# Tuning an antibody Fv against a DUF493 protein

The target was a DUF493 domain-containing protein from Geovibrionaceae, possibly just one domain of it: MSETMKELMEFPVIYTFKAMGTNDRKFVNDIKRVFDSKTIDSLIEKPSSKGTYISVSVTTEVADYEELQQIYMSIKNVAGLKYHL

The starting antibody Fv: VH: QVQLVESGGGVVQPGRSLRLSCAASGFSFSIILMHWVRQAPGKGLEWVAVIQTFTGDTSYIESVKGRFTISRDNSKNTLYLQMNSLRVEDTAVYYCALQRIGPDESHFNWGQGTLVTVSS VL: DVVMTQSPLSLAVTLGQPASISCRSTQSVEEFDGFNSFNWFQQRPGQSPRRLIYKASNRVSGVPDRFSGSESGTDFTLKISRVEAEDVGLYYCMQSVMGRLTFGQGTKVEIK

Here is the predicted structure of the unmutated complex.
């Protein structure tokens, strides 16, 4: 994440993290576990049209830039992650 | 309304560098993919590179890896393409394109393009 | 390595008659929440491209209803029910896969 992003964002912010990976319960559960300490406003699971992949979209309040980066790094390290938005 | 304005094109000799800019406006801050797509004279569209503006994750077409770098300055809402070691085959109109992903309809917007001519 | 093959590459149509453009992908397009999608673009002479169809069959807001898209397996079709003079230009299919874009070769539509 660039330093410019840190300077532009006003916190706290309601943010939606969107992660795509292998369509299995371990991937989905591991994404959910990233947010265990958070109050979740919305969690949406959407399998792809043929079921090969699943997106997990998590909406939560992010208190500051450091928390945003910690969540991003945690998602990035989840086994089975294919793409992160 | 989304506006994309490219600049920085010009005529250069092979082996030289150019930096393209794309000024973006007319949208709220969100999850966005920004692309460079080029079109050689009389040819079709060829995707060049993408950056996810939040994560900074990038991807490139193979022919430009190691030579081109896509980047973004979020404070200016500006996309860049640094083009090094230019070749004659890089001659094209370079388009900036913005893809915003939504639940019902994704948005896909194009700039007017900027011409890069690489000739000896 | 997705390859998209358009047919025909050039199409001359009488005004008011239908036109059909095919695009075949070497891989099936698995539609997925903005990560993967199939699209049709129009590029009028001297202009930048604009999107006509997303998710294989959905018209973009403001696109005339004479344009329609369909899919069968790895084969995709763009139809213009009645070609108008403003429809002259290049048409491209495009597959978006995890942020990467692949275009077909383009189809030139012109009035005969």
């Amino acid at each position: 994440m660039s330093e410019t992003m840190k300077e532009l964002m006003e916190f706290p912010v309601i943010y939606t993290f969107k992660a795509m990976g292998t369509n299995d319960r371990k991937f989905v559960n591991d994404i959910k576990r990233v947010f265990d300490s958070k109050t979740i406003d919305s969690l949406i699971e959407k399998p792809s049209s043929k079921g090969t992949y699943i997106s997990v979209s998590v909406t939560t309040e992010v208190a500051d830039y450091e928390e945003l980066q910690q969540i991003y790094m945690s998602i990035k390290n989840v086994a089975g992650l294919k793409y992160h938005l | 309304q989304v506006q994309l304005v490219e600049s920085g094109g010009g005529v250069v000799q092979p082996g030289r560098s150019l930096r393209l800019s794309c000024a973006a406006s007319g949208f709220s801050f969100s999850i966005i993919l920004m692309h460079w797509v080029r079109q050689a004279p009389g040819k079709g569209l060829e995707w060049v590179a993408v950056i996810q503006t939040f994560t900074g994750d990038t991807s490139y077409i193979e022919s430009v890896k190691g030579r081109f770098t896509i980047s973004r300055d979020n404070s200016k809402n500006t996309l860049y393409l640094q083009m090094n070691s230019l070749r004659v085959e890089d001659t094209a109109v370079y388009y900036c394109a913005l893809q915003r992903i939504g639940p019902d309809e994704s948005h896909f917007n194009w700039g007017q393009g900027t011409l890069v001519t690489v000739s000896s | 390595d997705v390859v998209m093959t358009q047919s025909p590459l050039s199409l001359a149509v009488t005004l008011g008659q239908p036109a059909s453009i095919s695009c075949r992908s070497t891989q099936s397009v698995e539609e997925f929440d903005g990560f993967n999608s199939f699209n049709w673009f129009q590029q009028r002479p001297g202009q930048s491209p604009r999107r006509l169809i997303y998710k294989a069959s959905n018209r973009v807001s403001g696109v005339p209803d004479r344009f329609s898209g369909s899919e069968s397996g790895t084969d995709f079709t763009l139809k213009i029910s009645r070609v108008e003079a403003e429809d002259v230009g290049l048409y491209y299919c495009m597959q978006s896969v995890m942020g990467r874009l692949t275009f077909g070769q383009g189809t030139k539509v012109e009035i005969k």

The site spanned a helical face around Tyr72, strands carrying Lys18, Met20 and Tyr83 to Leu85, and the loop from Ser48 to Thr52. Numbering is sequential along each chain. Antibody residues are labelled VH or VL, and unlabelled residues are the target's.

All structures and binding outcomes here were computed, not measured. Each design was built on the best so far, called the reference, and compared with it.

## 1. VH Q52H and T55S

In CDR-H2, VH Gln52 grazed Leu85 and VH Thr55 packed on Tyr72. Predicted affinity improved, making this the reference.

The pose shifted. VH His52 packed against Tyr72, His84 and Leu85, VH Ser55 hydrogen-bonded to His84, and VH Asp57 gained a salt bridge to Lys76. A ring beside a small hydroxyl may suit this partly aromatic patch.

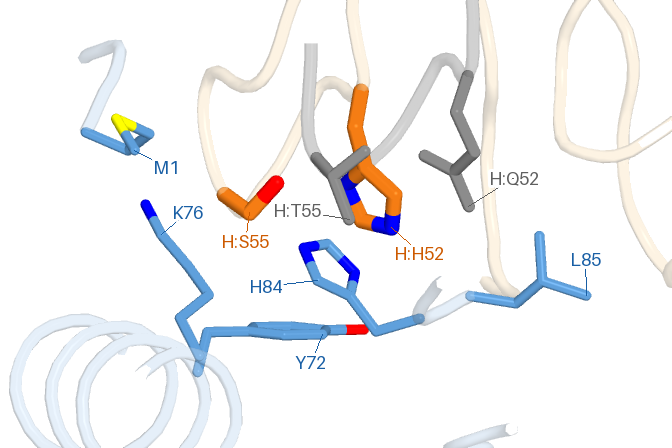
VH Q52H and T55S near Tyr72, His84 and Leu85, with old side chains gray, new ones orange and target residues blue. Only one of the repeated predictions is pictured each time, with dashes for its possible hydrogen bonds; the text follows the consensus of the predictions, so the two can differ.

## 2. VL D33E and G34E

In CDR-L1, VL Asp33 paired with Lys18 and touched Lys46, Ser55 and Ser57, while VL Gly34 brushed Leu85. With these mutations, predicted binding was better, and both carried forward.

VL Glu34 took over the Lys18 salt bridge and hydrogen-bonded to Ser55, leaving VL Glu33 without steady contact. An extra acid plausibly suited the nearby lysines.

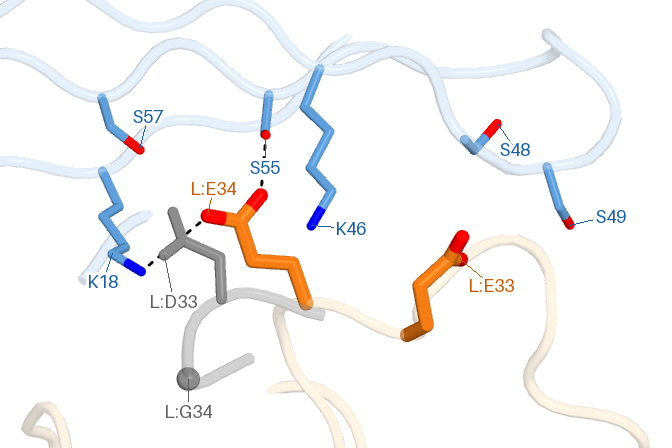
VL D33E and G34E near Lys18, Lys46 and Ser55, with the old binder overlaid on the new pose.

## 3. VH S28T and VL E34D

VH Ser28 had no stable contact, while VL Glu34 held Lys18 and Ser55. Neither this design nor the reference was clearly the better predicted binder, so the reference stayed.

VH Thr28 remained free. VL Asp34 lost Ser55 but kept the salt bridge, suggesting that charge mattered more than length.

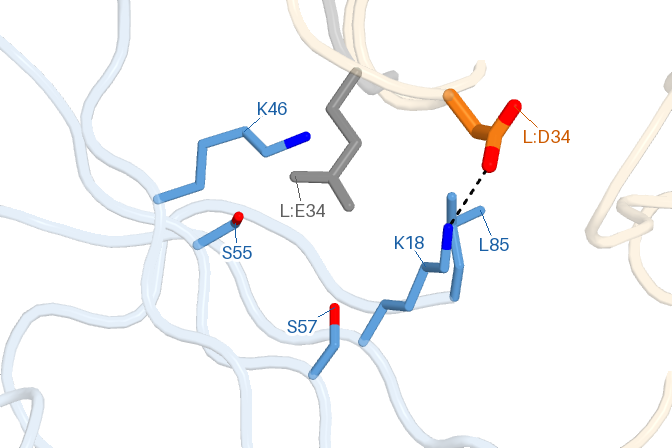
VL E34D near Lys18 and Ser55.

## 4. VH F54Q and VL E30L

VH Phe54 lay against Met9, Tyr15, Tyr65, Leu68 and Tyr72, and VL Glu30 made a backbone hydrogen bond to Ser49. The predicted effect on binding was strongly unfavorable.

VH Gln54 kept only Tyr72, adding a backbone hydrogen bond to Gln69, and VL Leu30 made no lasting contact. Lost hydrophobic packing was a likely cost, though either mutation could have contributed.

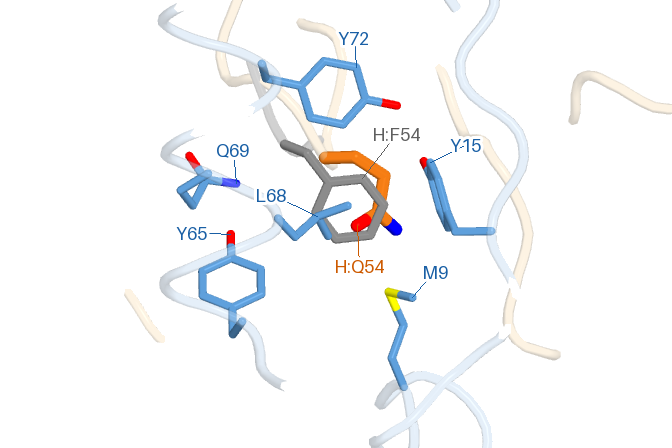
VH F54Q among Met9, Tyr65, Leu68, Gln69 and Tyr72.

## 5. VL E33L and F35L

VL Glu33 had no steady partner, whereas VL Phe35 covered Lys18, Met20, Ser55, Tyr83 and Leu85. Predicted affinity worsened.

VL Leu33 reached Pro47, Ser48 and Ser55, but VL Leu35 lost Lys18 and Ser55. Less coverage of the strands, less negative charge, or both may have hurt.

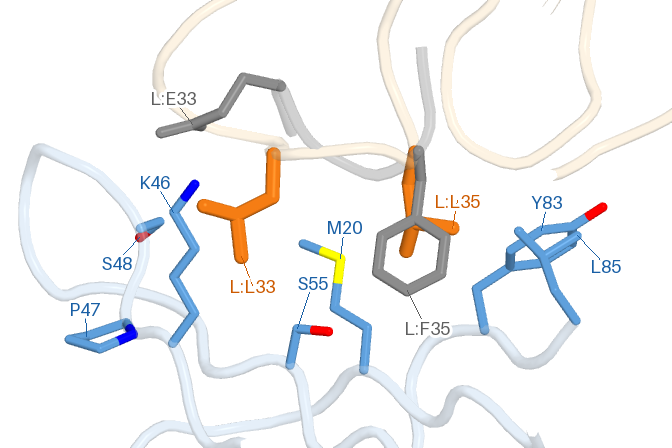
VL E33L and F35L near Met20, Pro47, Ser55, Tyr83 and Leu85.

## 6. VH H52D and VL E33D

VH His52 rested on Tyr72, His84 and Leu85, and VL Glu33 was still unengaged. Under these mutations, modelled binding was far worse.

No reliable pose emerged, so new contacts could not be assigned. Aspartate had occupied VL 33 before, which casts suspicion on the charge placed against VH 52's largely nonpolar neighbors.

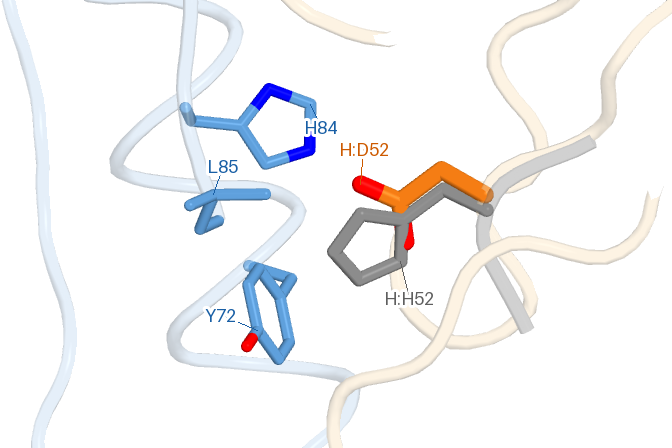
VH H52D overlaid on the earlier pose, beside Tyr72, His84 and Leu85.

## 7. VH S28T and F29S

In CDR-H1, VH Ser28 lacked a partner and VH Phe29 packed on Met9. Of the two, this design was the better predicted binder and replaced the reference.

VH Thr28 stayed free and VH Ser29 only skimmed Met9, so local contacts did not explain the gain. Elsewhere, VL Glu30 gained contacts from Ser48 to Lys50, and VL Glu33 now engaged Lys18.

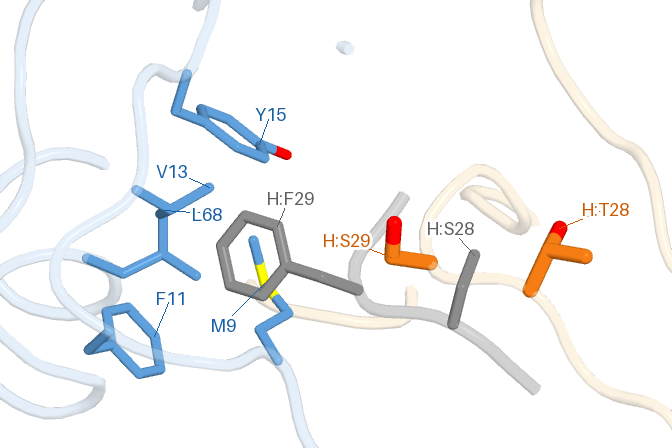
VH S28T and F29S near Met9, Phe11 and Tyr15.

## 8. VH F27R and S55R

VH Phe27 leaned on Glu7, while VH Ser55 touched Tyr72 and hydrogen-bonded to His84. The pair was highly unfavorable for predicted binding.

VH Arg27 reached Glu10 and the Glu7 backbone, and VH Arg55 retained both partners. However, the pose moved, and VH His52 and VH Asp57 lost His84. Arginine may have crowded that patch.

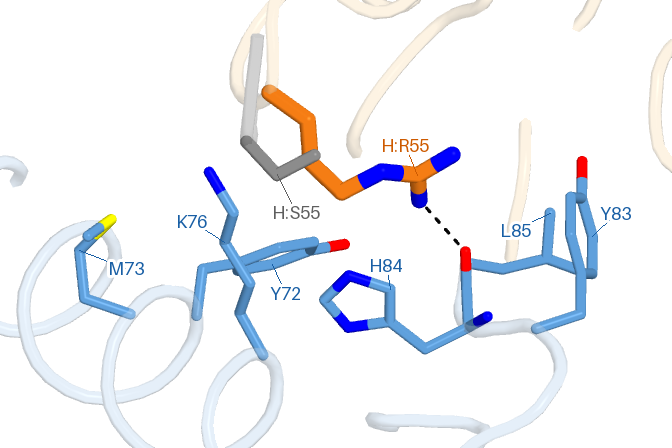
VH S55R near Tyr72, Lys76 and His84.

## 9. VH I31T and T58I

Neither VH Ile31 nor VH Thr58 touched the target consistently. Predicted affinity was roughly maintained, and the reference stood.

VH Thr31 hydrogen-bonded to Tyr15 and packed on Leu85, while VH Ile58 stayed free. The new bond may only have repaid the cost of displacing water.

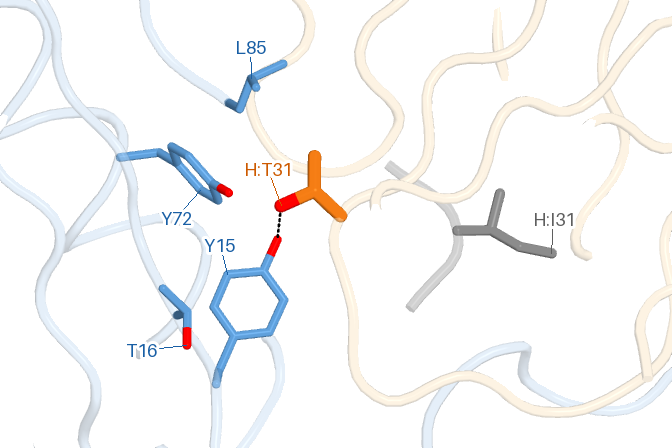
VH I31T near Tyr15 and Leu85, with the old binder overlaid on the new pose.

## 10. VH G26R and F54L

VH Gly26 had no steady contact, and VH Phe54 packed on Met9, Tyr65, Leu68 and Tyr72. With these changes, binding was predicted to be worse.

VH Arg26 found no partner, and VH Leu54 traded Tyr65 for Tyr15. Together with design 4, this suggested a preference for an aromatic ring at VH 54, though neither design isolated it.

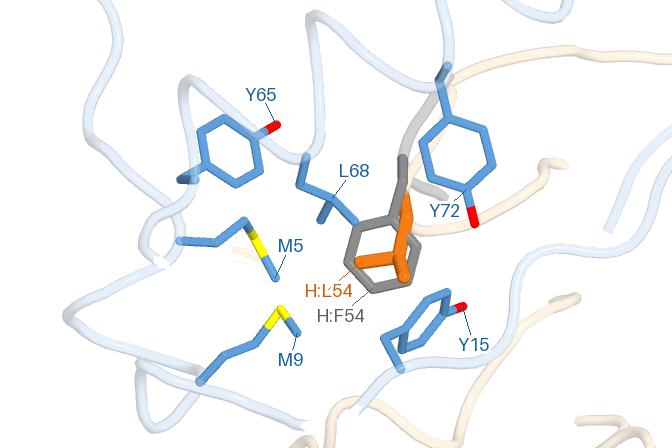
VH F54L among Met9, Tyr15, Tyr65, Leu68 and Tyr72.

## 11. VL E33Y and E34L

Both glutamates formed salt bridges with Lys18, and VL Glu33 also contacted Lys46 and Ser55. The reference was by far the better predicted binder.

In a shifted pose, VL Tyr33 merely packed on Lys46 and VL Leu34 on Lys18. Leaving Lys18 without either acid was the likely penalty.

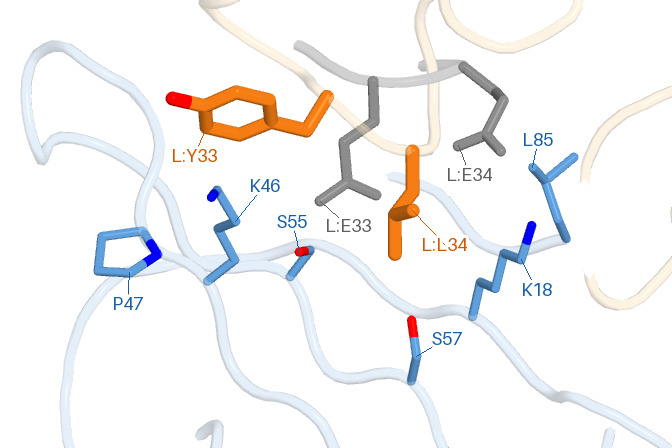
VL E33Y and E34L near Lys18, Lys46 and Ser55.

## 12. VH H107S and VL E33P

VH His107 in CDR-H3 had no regular partner, while VL Glu33 contacted Lys18, Lys46 and Ser55. The predicted effect was about neutral, leaving the reference in place.

Neither new residue made steady contact. The VL 33 salt bridge therefore looked dispensable, perhaps because VL Glu34 remained.

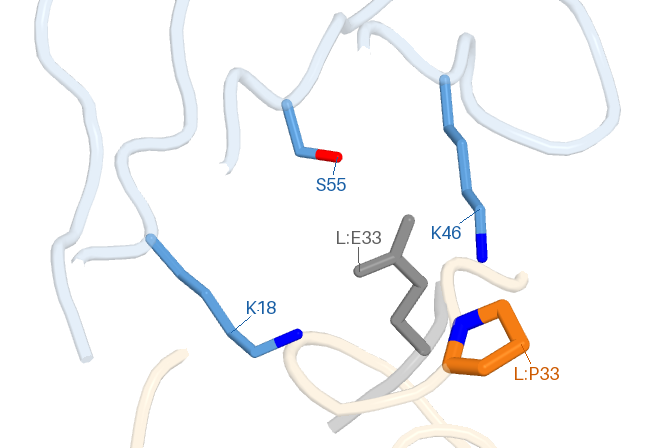
VL E33P near Lys18, Lys46 and Ser55.

## 13. VL E33L and G99F

VL Glu33 again held Lys18, Lys46 and Ser55, and VL Gly99 in CDR-L3 grazed Tyr83. Predicted affinity fell sharply.

VL Leu33 lost those contacts. VL Phe99 packed on Tyr83 and His84, but the pose shifted and VH Ser55 lost His84. Since proline had been tolerated at VL 33, bulk at VL 99 was the likelier problem.

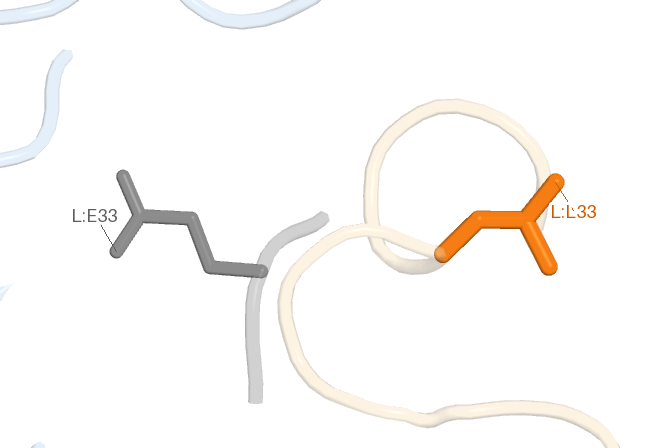
VL E33L, with the old binder overlaid on the new pose and no target residue close enough to draw.

## 14. VH I32L and D57Y

VH Ile32 packed on Leu85, while VH Asp57 paired with Lys76 and touched His84. Under these mutations, predicted binding was weaker.

VH Leu32 only brushed Tyr15 and Tyr72, and VH Tyr57 lay against Tyr83 and His84. The added aromatic packing apparently could not offset losing the salt bridge and the Leu85 contact.

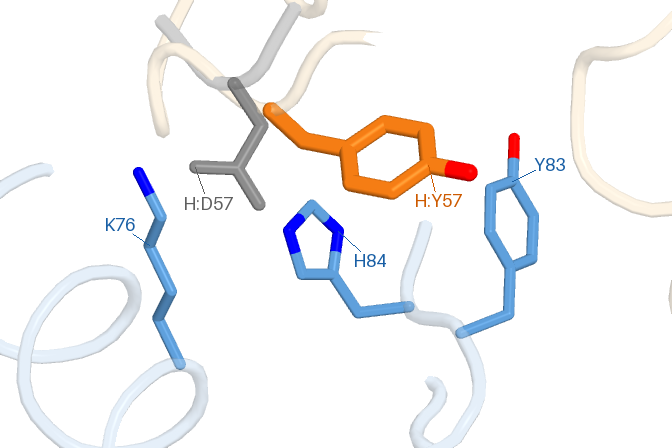
VH D57Y near Lys76, Tyr83 and His84.

## 15. VH Q99R and H107S

Neither CDR-H3 residue, VH Gln99 or VH His107, contacted the target steadily. This design and the reference were about level in predicted binding, so neither mutation was kept.

VH Arg99 just grazed Leu85 and VH Ser107 stayed free. Both positions seemed peripheral.

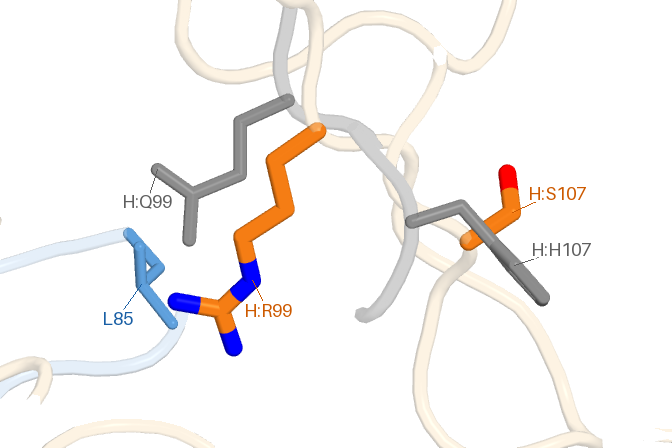
VH Q99R and H107S, with Leu85.

## 16. VH L33F and VL M98F

VH Leu33 touched Leu85, and VL Met98 nestled among Met20, Tyr53, Lys82 and Tyr83. The computed effect on binding was strongly unfavorable.

VH Phe33 added Tyr83, while VL Phe98 gained a backbone hydrogen bond to Tyr83 but lost Tyr53 and Lys82. The pose shifted, possibly because rigid rings fitted poorly where slimmer chains had sat.

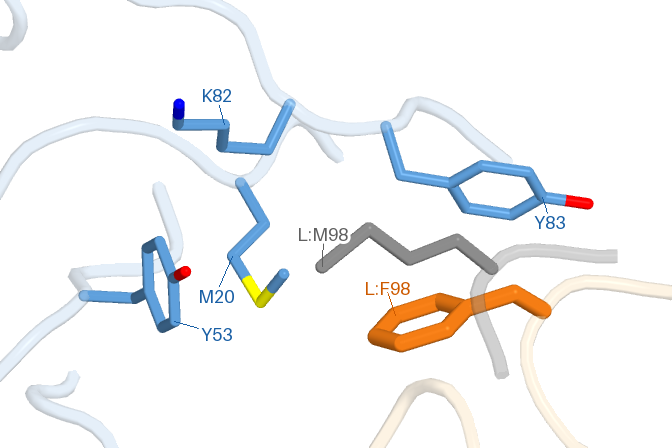
VL M98F near Met20, Tyr53, Lys82 and Tyr83.

## What this target wants

Design 7 was the best overall, carrying VH S28T, F29S, Q52H and T55S with VL D33E and G34E. Its predicted binding was far better than the start's, with moderate confidence in the modelled interface.

Its sequences: VH: QVQLVESGGGVVQPGRSLRLSCAASGFTSSIILMHWVRQAPGKGLEWVAVIHTFSGDTSYIESVKGRFTISRDNSKNTLYLQMNSLRVEDTAVYYCALQRIGPDESHFNWGQGTLVTVSS VL: DVVMTQSPLSLAVTLGQPASISCRSTQSVEEFEEFNSFNWFQQRPGQSPRRLIYKASNRVSGVPDRFSGSESGTDFTLKISRVEAEDVGLYYCMQSVMGRLTFGQGTKVEIK

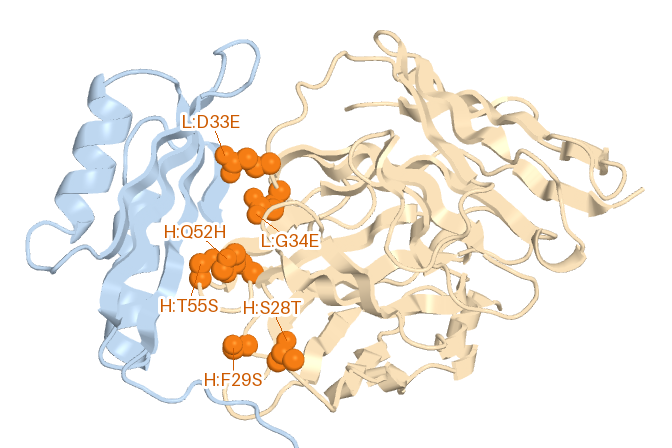
The final complex, with the target pale blue, the binder pale orange and side chains that differ from the start as orange spheres.

Because mutations came in pairs, single-position preferences remain inferences. In VH, the predictions favored histidine at 52 and a small hydroxyl at 55 against Tyr72 and His84, an aromatic at 54 against Met9, Tyr65 and Leu68, and an acid at 57 facing Lys76. Aliphatic residues at VH 32, 33 and 101 covered Leu85.

In VL, they favored an acid at 34 for Lys18, phenylalanine at 35 across the strands, and flexible methionine at 98 between Met20 and Tyr83. VL Glu30 held the Ser48 loop, and VL Phe32, never varied, packed on Met20 and Tyr53.

The predictions argued against removing both acids at VL 33 and 34, putting an acid at VH 52, giving up the rings at VH 54 or VL 35, and adding bulk around Tyr83 and His84, where new contacts repeatedly came at the expense of existing ones.